Antibody Fv design against a bacterial DUF4258 protein

The target was a bacterial DUF4258 domain-containing protein, and the sequence used may be only one domain of it. The binding site spanned a helix near the N-terminus, several strands and the adjoining loops.

Target sequence: MHQRKISADEIKEVLTEGEIIEEYPGDRPFQTRLLLGYTKKGRSLHTVVAVGPEAPMLWVITVYEPDPKEWEEGLKKRRKEQ

Starting Fv: VH: EVQLVESGAEVKKPGSSVKVSCMASGGTFGNALISWVRQAPGQGLEWMGGIYPRYRIKNYAQKFQGRVTITADASTSTVYMELSSLRSEDTAVYYCARAEFFFNNNFGAQALEVWGQGTTVTVSS VL: QSALTQPASLSGSPGQSITISCSGSSSDDDDDIFYSWYQQHPGKAPKLIIYDVSKRPSGVSDRLSGSKSGTTASLTISGLQAEDEADYYCSSSEVSEPEVFGGGTKLTVL

In silico complex, binder last:
Amino acid sequence: MHQRKISADEIKEVLTEGEIIEEYPGDRPFQTRLLLGYTKKGRSLHTVVAVGPEAPMLWVITVYEPDPKEWEEGLKKRRKEQ
Amino acid sequence: EVQLVESGAEVKKPGSSVKVSCMASGGTFGNALISWVRQAPGQGLEWMGGIYPRYRIKNYAQKFQGRVTITADASTSTVYMELSSLRSEDTAVYYCARAEFFFNNNFGAQALEVWGQGTTVTVSS
Amino acid sequence: QSALTQPASLSGSPGQSITISCSGSSSDDDDDIFYSWYQQHPGKAPKLIIYDVSKRPSGVSDRLSGSKSGTTASLTISGLQAEDEADYYCSSSEVSEPEVFGGGTKLTVL
């Protein structure tokens, strides 16, 4: 279900149109952000990116399909633990 | 300089669960990936899963999906790995390892630089 | 997960060079695949010796070097010494897929 490979093109699509849903300004060596984005075919992806001091310096740290057991509908807000 | 300290050896019966802890000593995990890697006697290394405690993002190897749960407690700088429905084949040394970030092209990549001492789990009836 | 194939065992004489191969099963044209190597002596935890294909962590001898060609990563150990007798594991990772270890190579120094 969450085992399909995520292509470089899908990652680029998320980086181009992705929405910042969490920010981590204290991360080292650079601040990081969690993005939510959708591929052209509608696949929902989260990616953590490191943000350099000057635009457009970005590095992808990790990318994954968010698990609906961990994320509320809309995939922007974490579910509370039960 | 961070060290990883794992919990002590465990002897378990088939069908039960084990929960191994991994504590950062001399620091915190920061934004690092913490991986769990096991090694059965005379066998190779097998990645089980990992967690970014900072981001609360988890990945599991397909082989262990459904049996493994990895969690973190930021207040104690500790990560846990729980393996359920134990079988004799789960007898192994269980390592936690902390990745170091490096940047290459447009990617932050990671390698497992700091390792815990390993926790021996023995599953026998 | 992609499989990584290593020879099960290799041997060499003191002073010689030896190369351990690590072959992937898929195309490696992707820029986001990273190879690492680990050394493990009996009873000890693994130790990172090569990361990002060819880089050495601090404290790792320059007798150890890494490289990549096509779908194959390689670890070369020059000037073999008795302390090099150990198990060696390659691994690969990328931002979207879990880390994978090779099956390991037992290196004997004769």

Binder residues are marked HC (heavy chain) or LC (light chain), and unmarked residues belong to the target. Numbering is sequential along each chain and follows no antibody scheme. All structures and outcomes were computed from models of the interface, and none was measured. Each trial was compared with the parent sequence, the best design up to that point.

Trial 1. LC Asp32Phe replaced a CDR-L1 residue that had no steady target contact. Were the binder to take on this mutation, the predicted result would be essentially no change in binding. The ring packed against Ala8 and Ile11 on the target helix, but without evident benefit, and the parent sequence was kept.

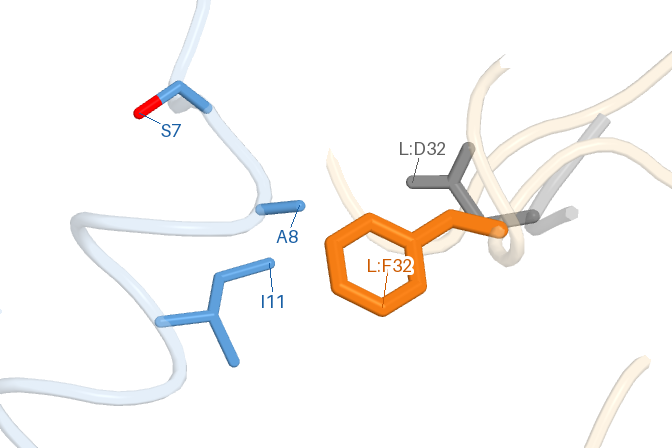
LC Asp32Phe near target Ser7, Ala8 and Ile11, with the old side chain gray, the new one orange and target residues blue. Throughout, dashed lines are the polar contacts of just the one model drawn; the discussion ignores those that don't recur across predictions.

Trial 2. HC Asn31Thr was paired with LC Val95Ala. HC Asn31 (CDR-H1) had touched Asp27 and hydrogen-bonded to the Arg28 backbone. LC Val95 (CDR-L3) had packed against Val60, Ile61 and Val63, with backbone hydrogen bonds to Thr62 and Val63. The variant was predicted to be the weaker binder and was dropped. Threonine lost the Arg28 bond, and alanine only grazed the target strand. Either loss could have been responsible.

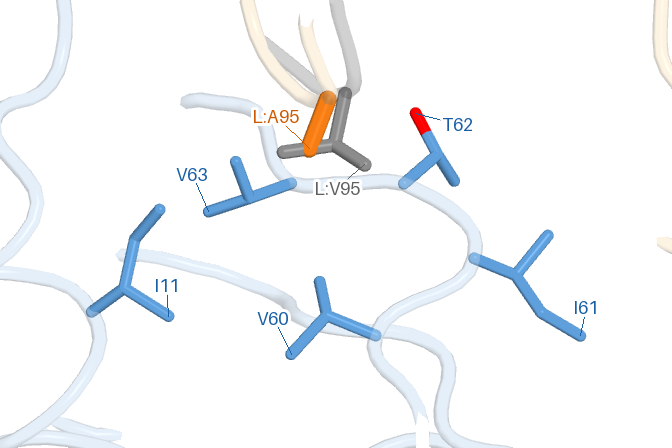
LC Val95Ala beside target Val60, Ile61, Thr62 and Val63.

Trial 3. LC Asp30Trp changed a CDR-L1 residue that had formed a salt bridge with Lys5. The mutant was likely on par with the parent sequence and was not kept. Tryptophan lay against Ala8, Ile11 and Lys12, so new helix packing may have just offset the lost charge pair.

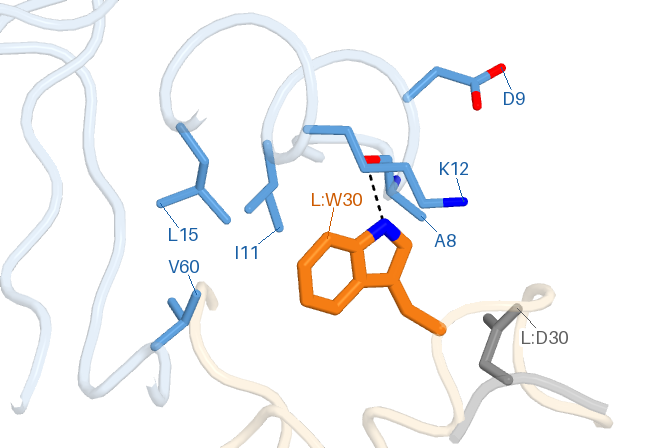
LC Asp30Trp near target Ala8, Ile11 and Lys12, with the old binder superimposed on the new pose.

Trial 4. HC Phe103Tyr was combined with LC Asp32Ile. HC Phe103 (CDR-H3) had packed against Pro29, Phe30, Ala50 and Trp59, while LC Asp32 had no steady contact. With both mutations, the predicted result was an improvement in binding, and this became the parent sequence. Tyrosine kept all those partners except Ala50, and isoleucine brushed Ile11. HC Asn106 and HC Gln110 gained hydrogen bonds to the backbones of Leu58 and Ile61, and HC Phe107 reached Ile11, though HC Asn31 lost its Arg28 bond. CDR-H3 may have seated better, but neither mutation could be credited alone.

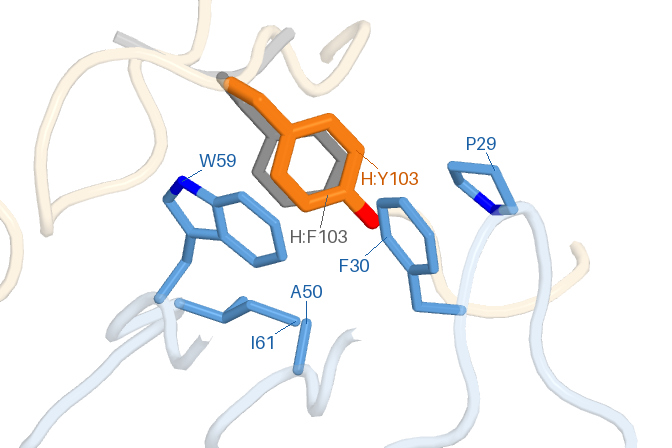
HC Phe103Tyr among target Pro29, Phe30, Ala50 and Trp59.

Trial 5. HC Tyr55Leu altered a CDR-H2 residue that had packed against Tyr24 and Val48, hydrogen-bonded to Asp27 and Thr32, and made a backbone hydrogen bond to Arg78. The variant was modelled as a far weaker binder and was discarded. Leucine retained only the Val48 contact, and new bonds from HC Asn31 to Asp27 and Thr32 did not compensate. This partly polar site probably needed both a ring for packing and a hydroxyl for hydrogen bonding.

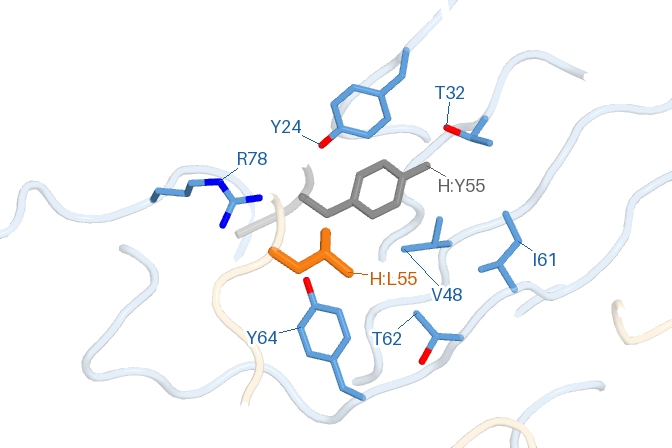
HC Tyr55Leu with target Tyr24, Thr32, Val48 and Arg78.

Trial 6. HC Arg56His was made with HC Tyr103Met. The CDR-H2 arginine had rested against Arg78 despite their like charges, and the tyrosine against Pro29, Phe30 and Trp59. The pair gave a likely poorer binder, so the parent sequence stayed. Histidine still touched Arg78 without the charge clash, but methionine lost Pro29, and HC Tyr55 lost its bond to Asp27. Those losses may have outweighed any relief from repulsion.

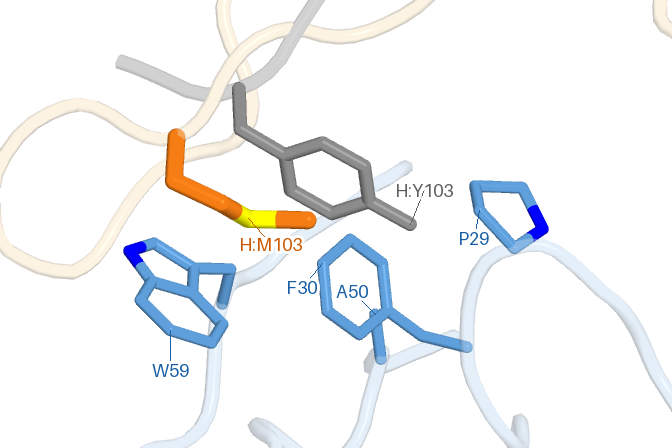
HC Tyr103Met among target Pro29, Phe30, Ala50 and Trp59.

Trial 7. HC Arg56Gln was combined with HC Phe107Met. The arginine had lain against Arg78, and the CDR-H3 phenylalanine against Ile11 and Val60. Adopting both was predicted to cost binding, and neither was retained. Glutamine made no steady contact, methionine held only Val60, and HC Tyr55 lost its bonds to Asp27 and Thr32. The ring may have bridged helix and strand better than a flexible chain, although the two mutations' effects could not be separated.

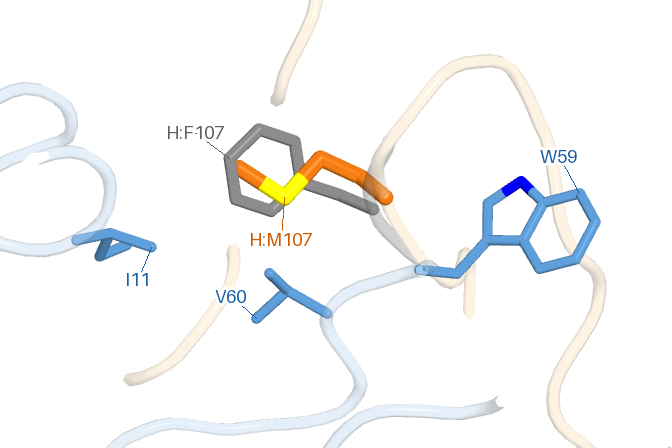
HC Tyr103's loop neighbour HC Phe107, mutated to Met, near target Ile11, Trp59 and Val60.

Trial 8. HC Tyr103Asp replaced the ring that lay against Pro29, Phe30 and Trp59. Toward the target, this variant was computed to be the weaker binder, and it was set aside. Aspartate touched only Trp59, and the bond from HC Tyr55 to Asp27 was again lost. A short, charged side chain was probably ill suited to this nonpolar patch.

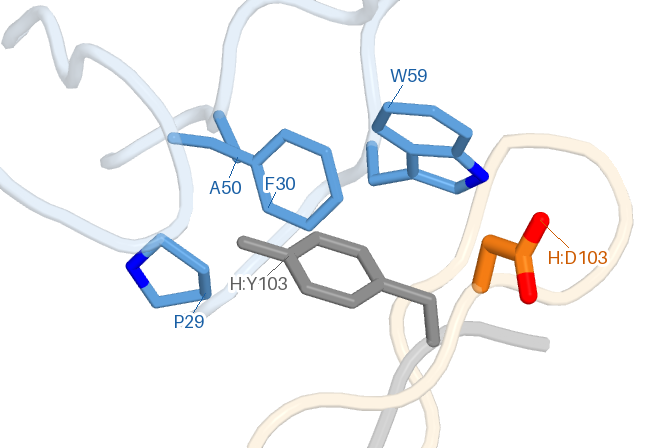
HC Tyr103Asp among target Pro29, Phe30, Ala50 and Trp59.

Trial 9. HC Tyr52Ala was paired with LC Asp29Asn. The CDR-H2 tyrosine had packed against Ile61 and Thr62, while the CDR-L1 aspartate had only grazed Ser7. The result was likely a poorer binder than the parent sequence and went no further. Neither new residue made steady contact, the pose shifted, and HC Tyr55 lost its Asp27 and Thr32 bonds. Removing the ring was the more plausible cause, though it was not tested alone.

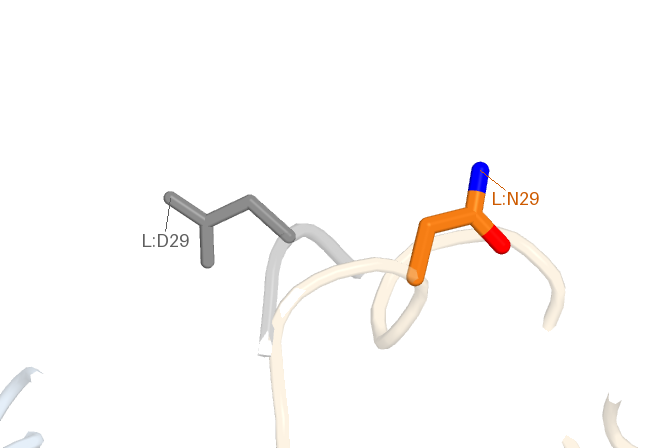
LC Asp29Asn, with the old binder superimposed on the new pose and no target residue close enough to draw.

Trial 10. HC Tyr55Ile was made with LC Asp30Arg. The tyrosine had engaged Tyr24, Asp27, Thr32, Val48 and Arg78, whereas LC Asp30 had no steady contact in this parent sequence. A large loss of binding was predicted, and the pair was rejected. The pose shifted, isoleucine touched only Tyr64, and the new arginine found no partner. A salt bridge gained between HC Arg56 and Glu81 was not enough. Given trial 5, losing the tyrosine was probably the main cause.

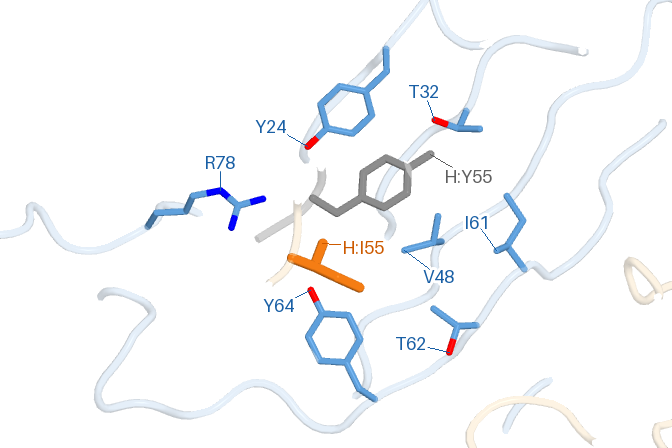
HC Tyr55Ile with target Tyr24, Thr32, Val48, Tyr64 and Arg78.

Trial 11. HC Phe101Leu was combined with LC Val53Asn. The CDR-H3 phenylalanine had packed against Ile61, and the CDR-L2 valine had no steady contact. The variant was predicted to be neither stronger nor weaker, and the parent sequence stood. Leucine still met Ile61 and asparagine stayed off the target, suggesting that this contact did not require an aromatic ring.

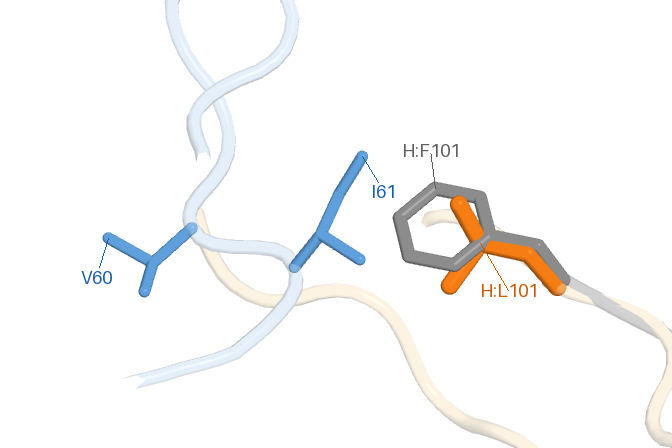
HC Phe101Leu beside target Val60 and Ile61.

Trial 12. HC Phe101Trp enlarged the same side chain next to Ile61. This gave a likely poorer binder, which was dropped. Tryptophan kept the Ile61 contact, but HC Phe107 lost Ile11 and HC Gln110 lost its bond to the Ile61 backbone. That bond had also vanished in trial 11 without penalty, so the likelier explanation was that extra bulk disturbed the loop's packing.

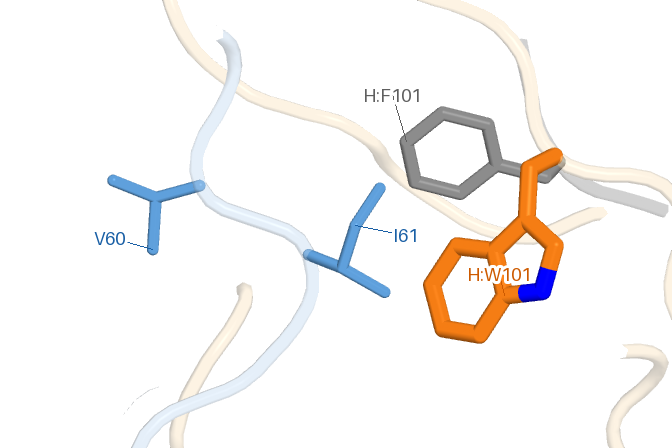
HC Phe101Trp beside target Val60 and Ile61.

Trial 13. HC Asn106Phe changed a CDR-H3 residue that had hydrogen-bonded to the Leu58 backbone and paired its own backbone with that of Val60. The mutation was predicted to improve binding and entered the parent sequence. Phenylalanine kept the Val60 pairing and packed against Leu15, Leu58 and Val60, while HC Phe107 gained Ala8. Covering this hydrophobic surface between helix and strand apparently outweighed losing the Leu58 bond and a backbone bond from HC Asn105 to Trp59.

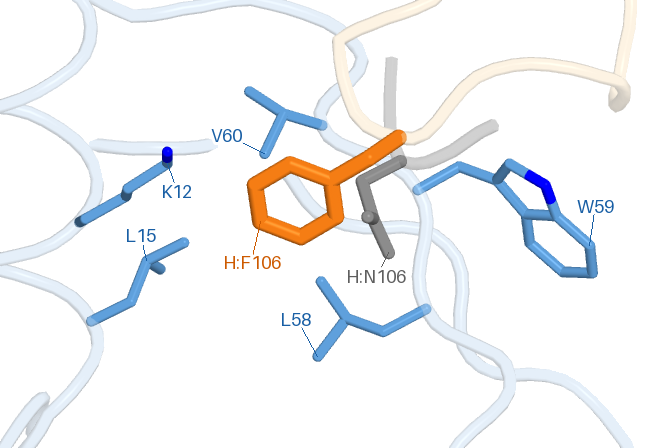
HC Asn106Phe with target Lys12, Leu15, Leu58, Trp59 and Val60.

Trial 14. HC Asn105Ser shortened a CDR-H3 residue that now only brushed Trp59. The variant was modelled as about equal to the parent sequence and was not adopted. Serine made the same glancing contact, suggesting that this side chain contributed little.

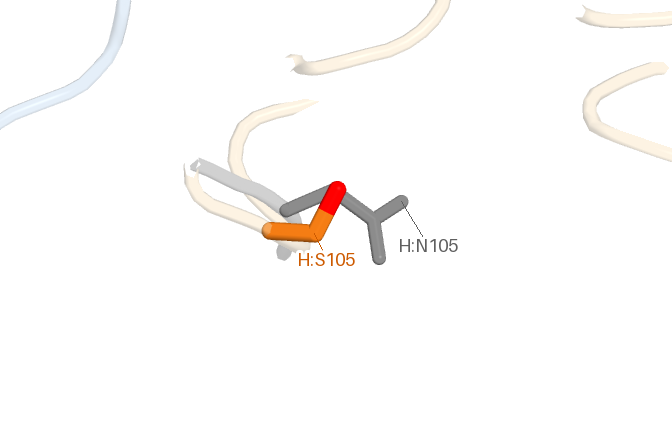
HC Asn105Ser, with no target residue close enough to draw.

Trial 15. HC Asn105Ser was combined with HC Gly108Val. These CDR-H3 residues had been in only slight contact with Trp59 and Val60, respectively. The variant was likely a better binder and became the parent sequence. Serine still grazed Trp59, while valine packed against Trp59, Val60 and Ile61 and made a backbone-to-backbone hydrogen bond with Val60. Since the serine alone had been neutral, valine probably supplied the gain. Its branched side chain adds nonpolar surface and favors the extended shape that suits strand pairing.

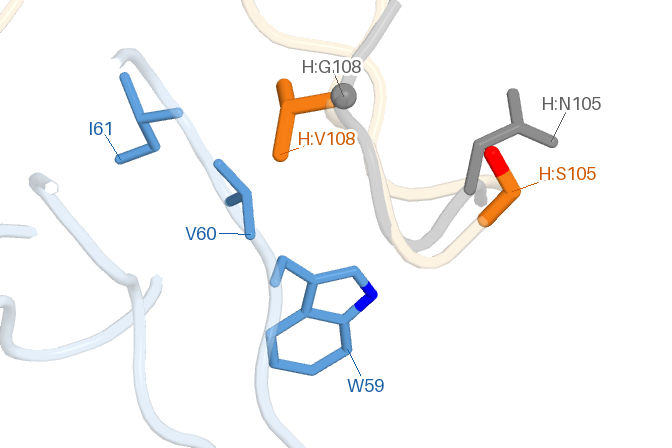
HC Gly108Val and HC Asn105Ser near target Trp59, Val60 and Ile61.

The best design overall came from trial 15 and carried HC Phe103Tyr, HC Asn105Ser, HC Asn106Phe, HC Gly108Val and LC Asp32Ile. It was predicted to bind far better than the starting Fv, with a confidently modelled interface.

Final Fv: VH: EVQLVESGAEVKKPGSSVKVSCMASGGTFGNALISWVRQAPGQGLEWMGGIYPRYRIKNYAQKFQGRVTITADASTSTVYMELSSLRSEDTAVYYCARAEFFYNSFFVAQALEVWGQGTTVTVSS VL: QSALTQPASLSGSPGQSITISCSGSSSDDDDIIFYSWYQQHPGKAPKLIIYDVSKRPSGVSDRLSGSKSGTTASLTISGLQAEDEADYYCSSSEVSEPEVFGGGTKLTVL

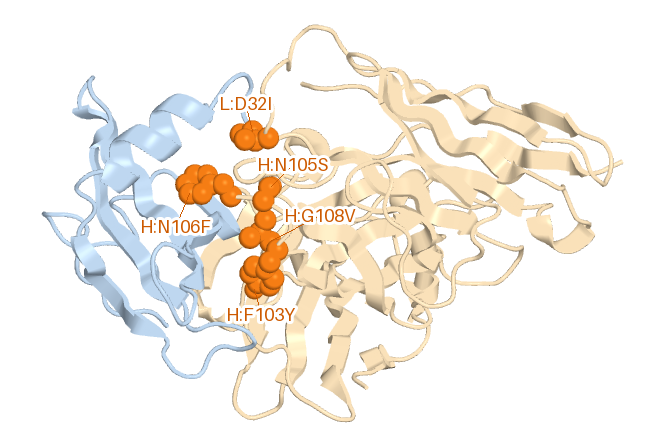
The whole final complex, with the target pale blue, the binder pale orange and side chains that differ from the start as orange spheres.

Against this target, the predictions favored a hydrophobic CDR-H3 paired with the strand around Val60. That meant phenylalanine at HC 106 toward Leu15 and Leu58, valine at HC 108, and an aromatic ring at HC 103 against Pro29, Phe30 and Trp59. HC 101 accepted phenylalanine or leucine. In CDR-H2, they strongly favored tyrosine at HC 55 for packing and for hydrogen bonds to Asp27 and Thr32, beside the salt bridge from HC Arg54 to Asp27. Paired mutations gave less direct support for keeping HC Tyr52, HC Phe107 and LC Val95.

The predictions argued against aliphatic residues at HC 55, aspartate at HC 103 and tryptophan at HC 101. Adding aromatic bulk to CDR-L1 brought no predicted gain, and neither did the two paired trials that removed the like charge at HC 56.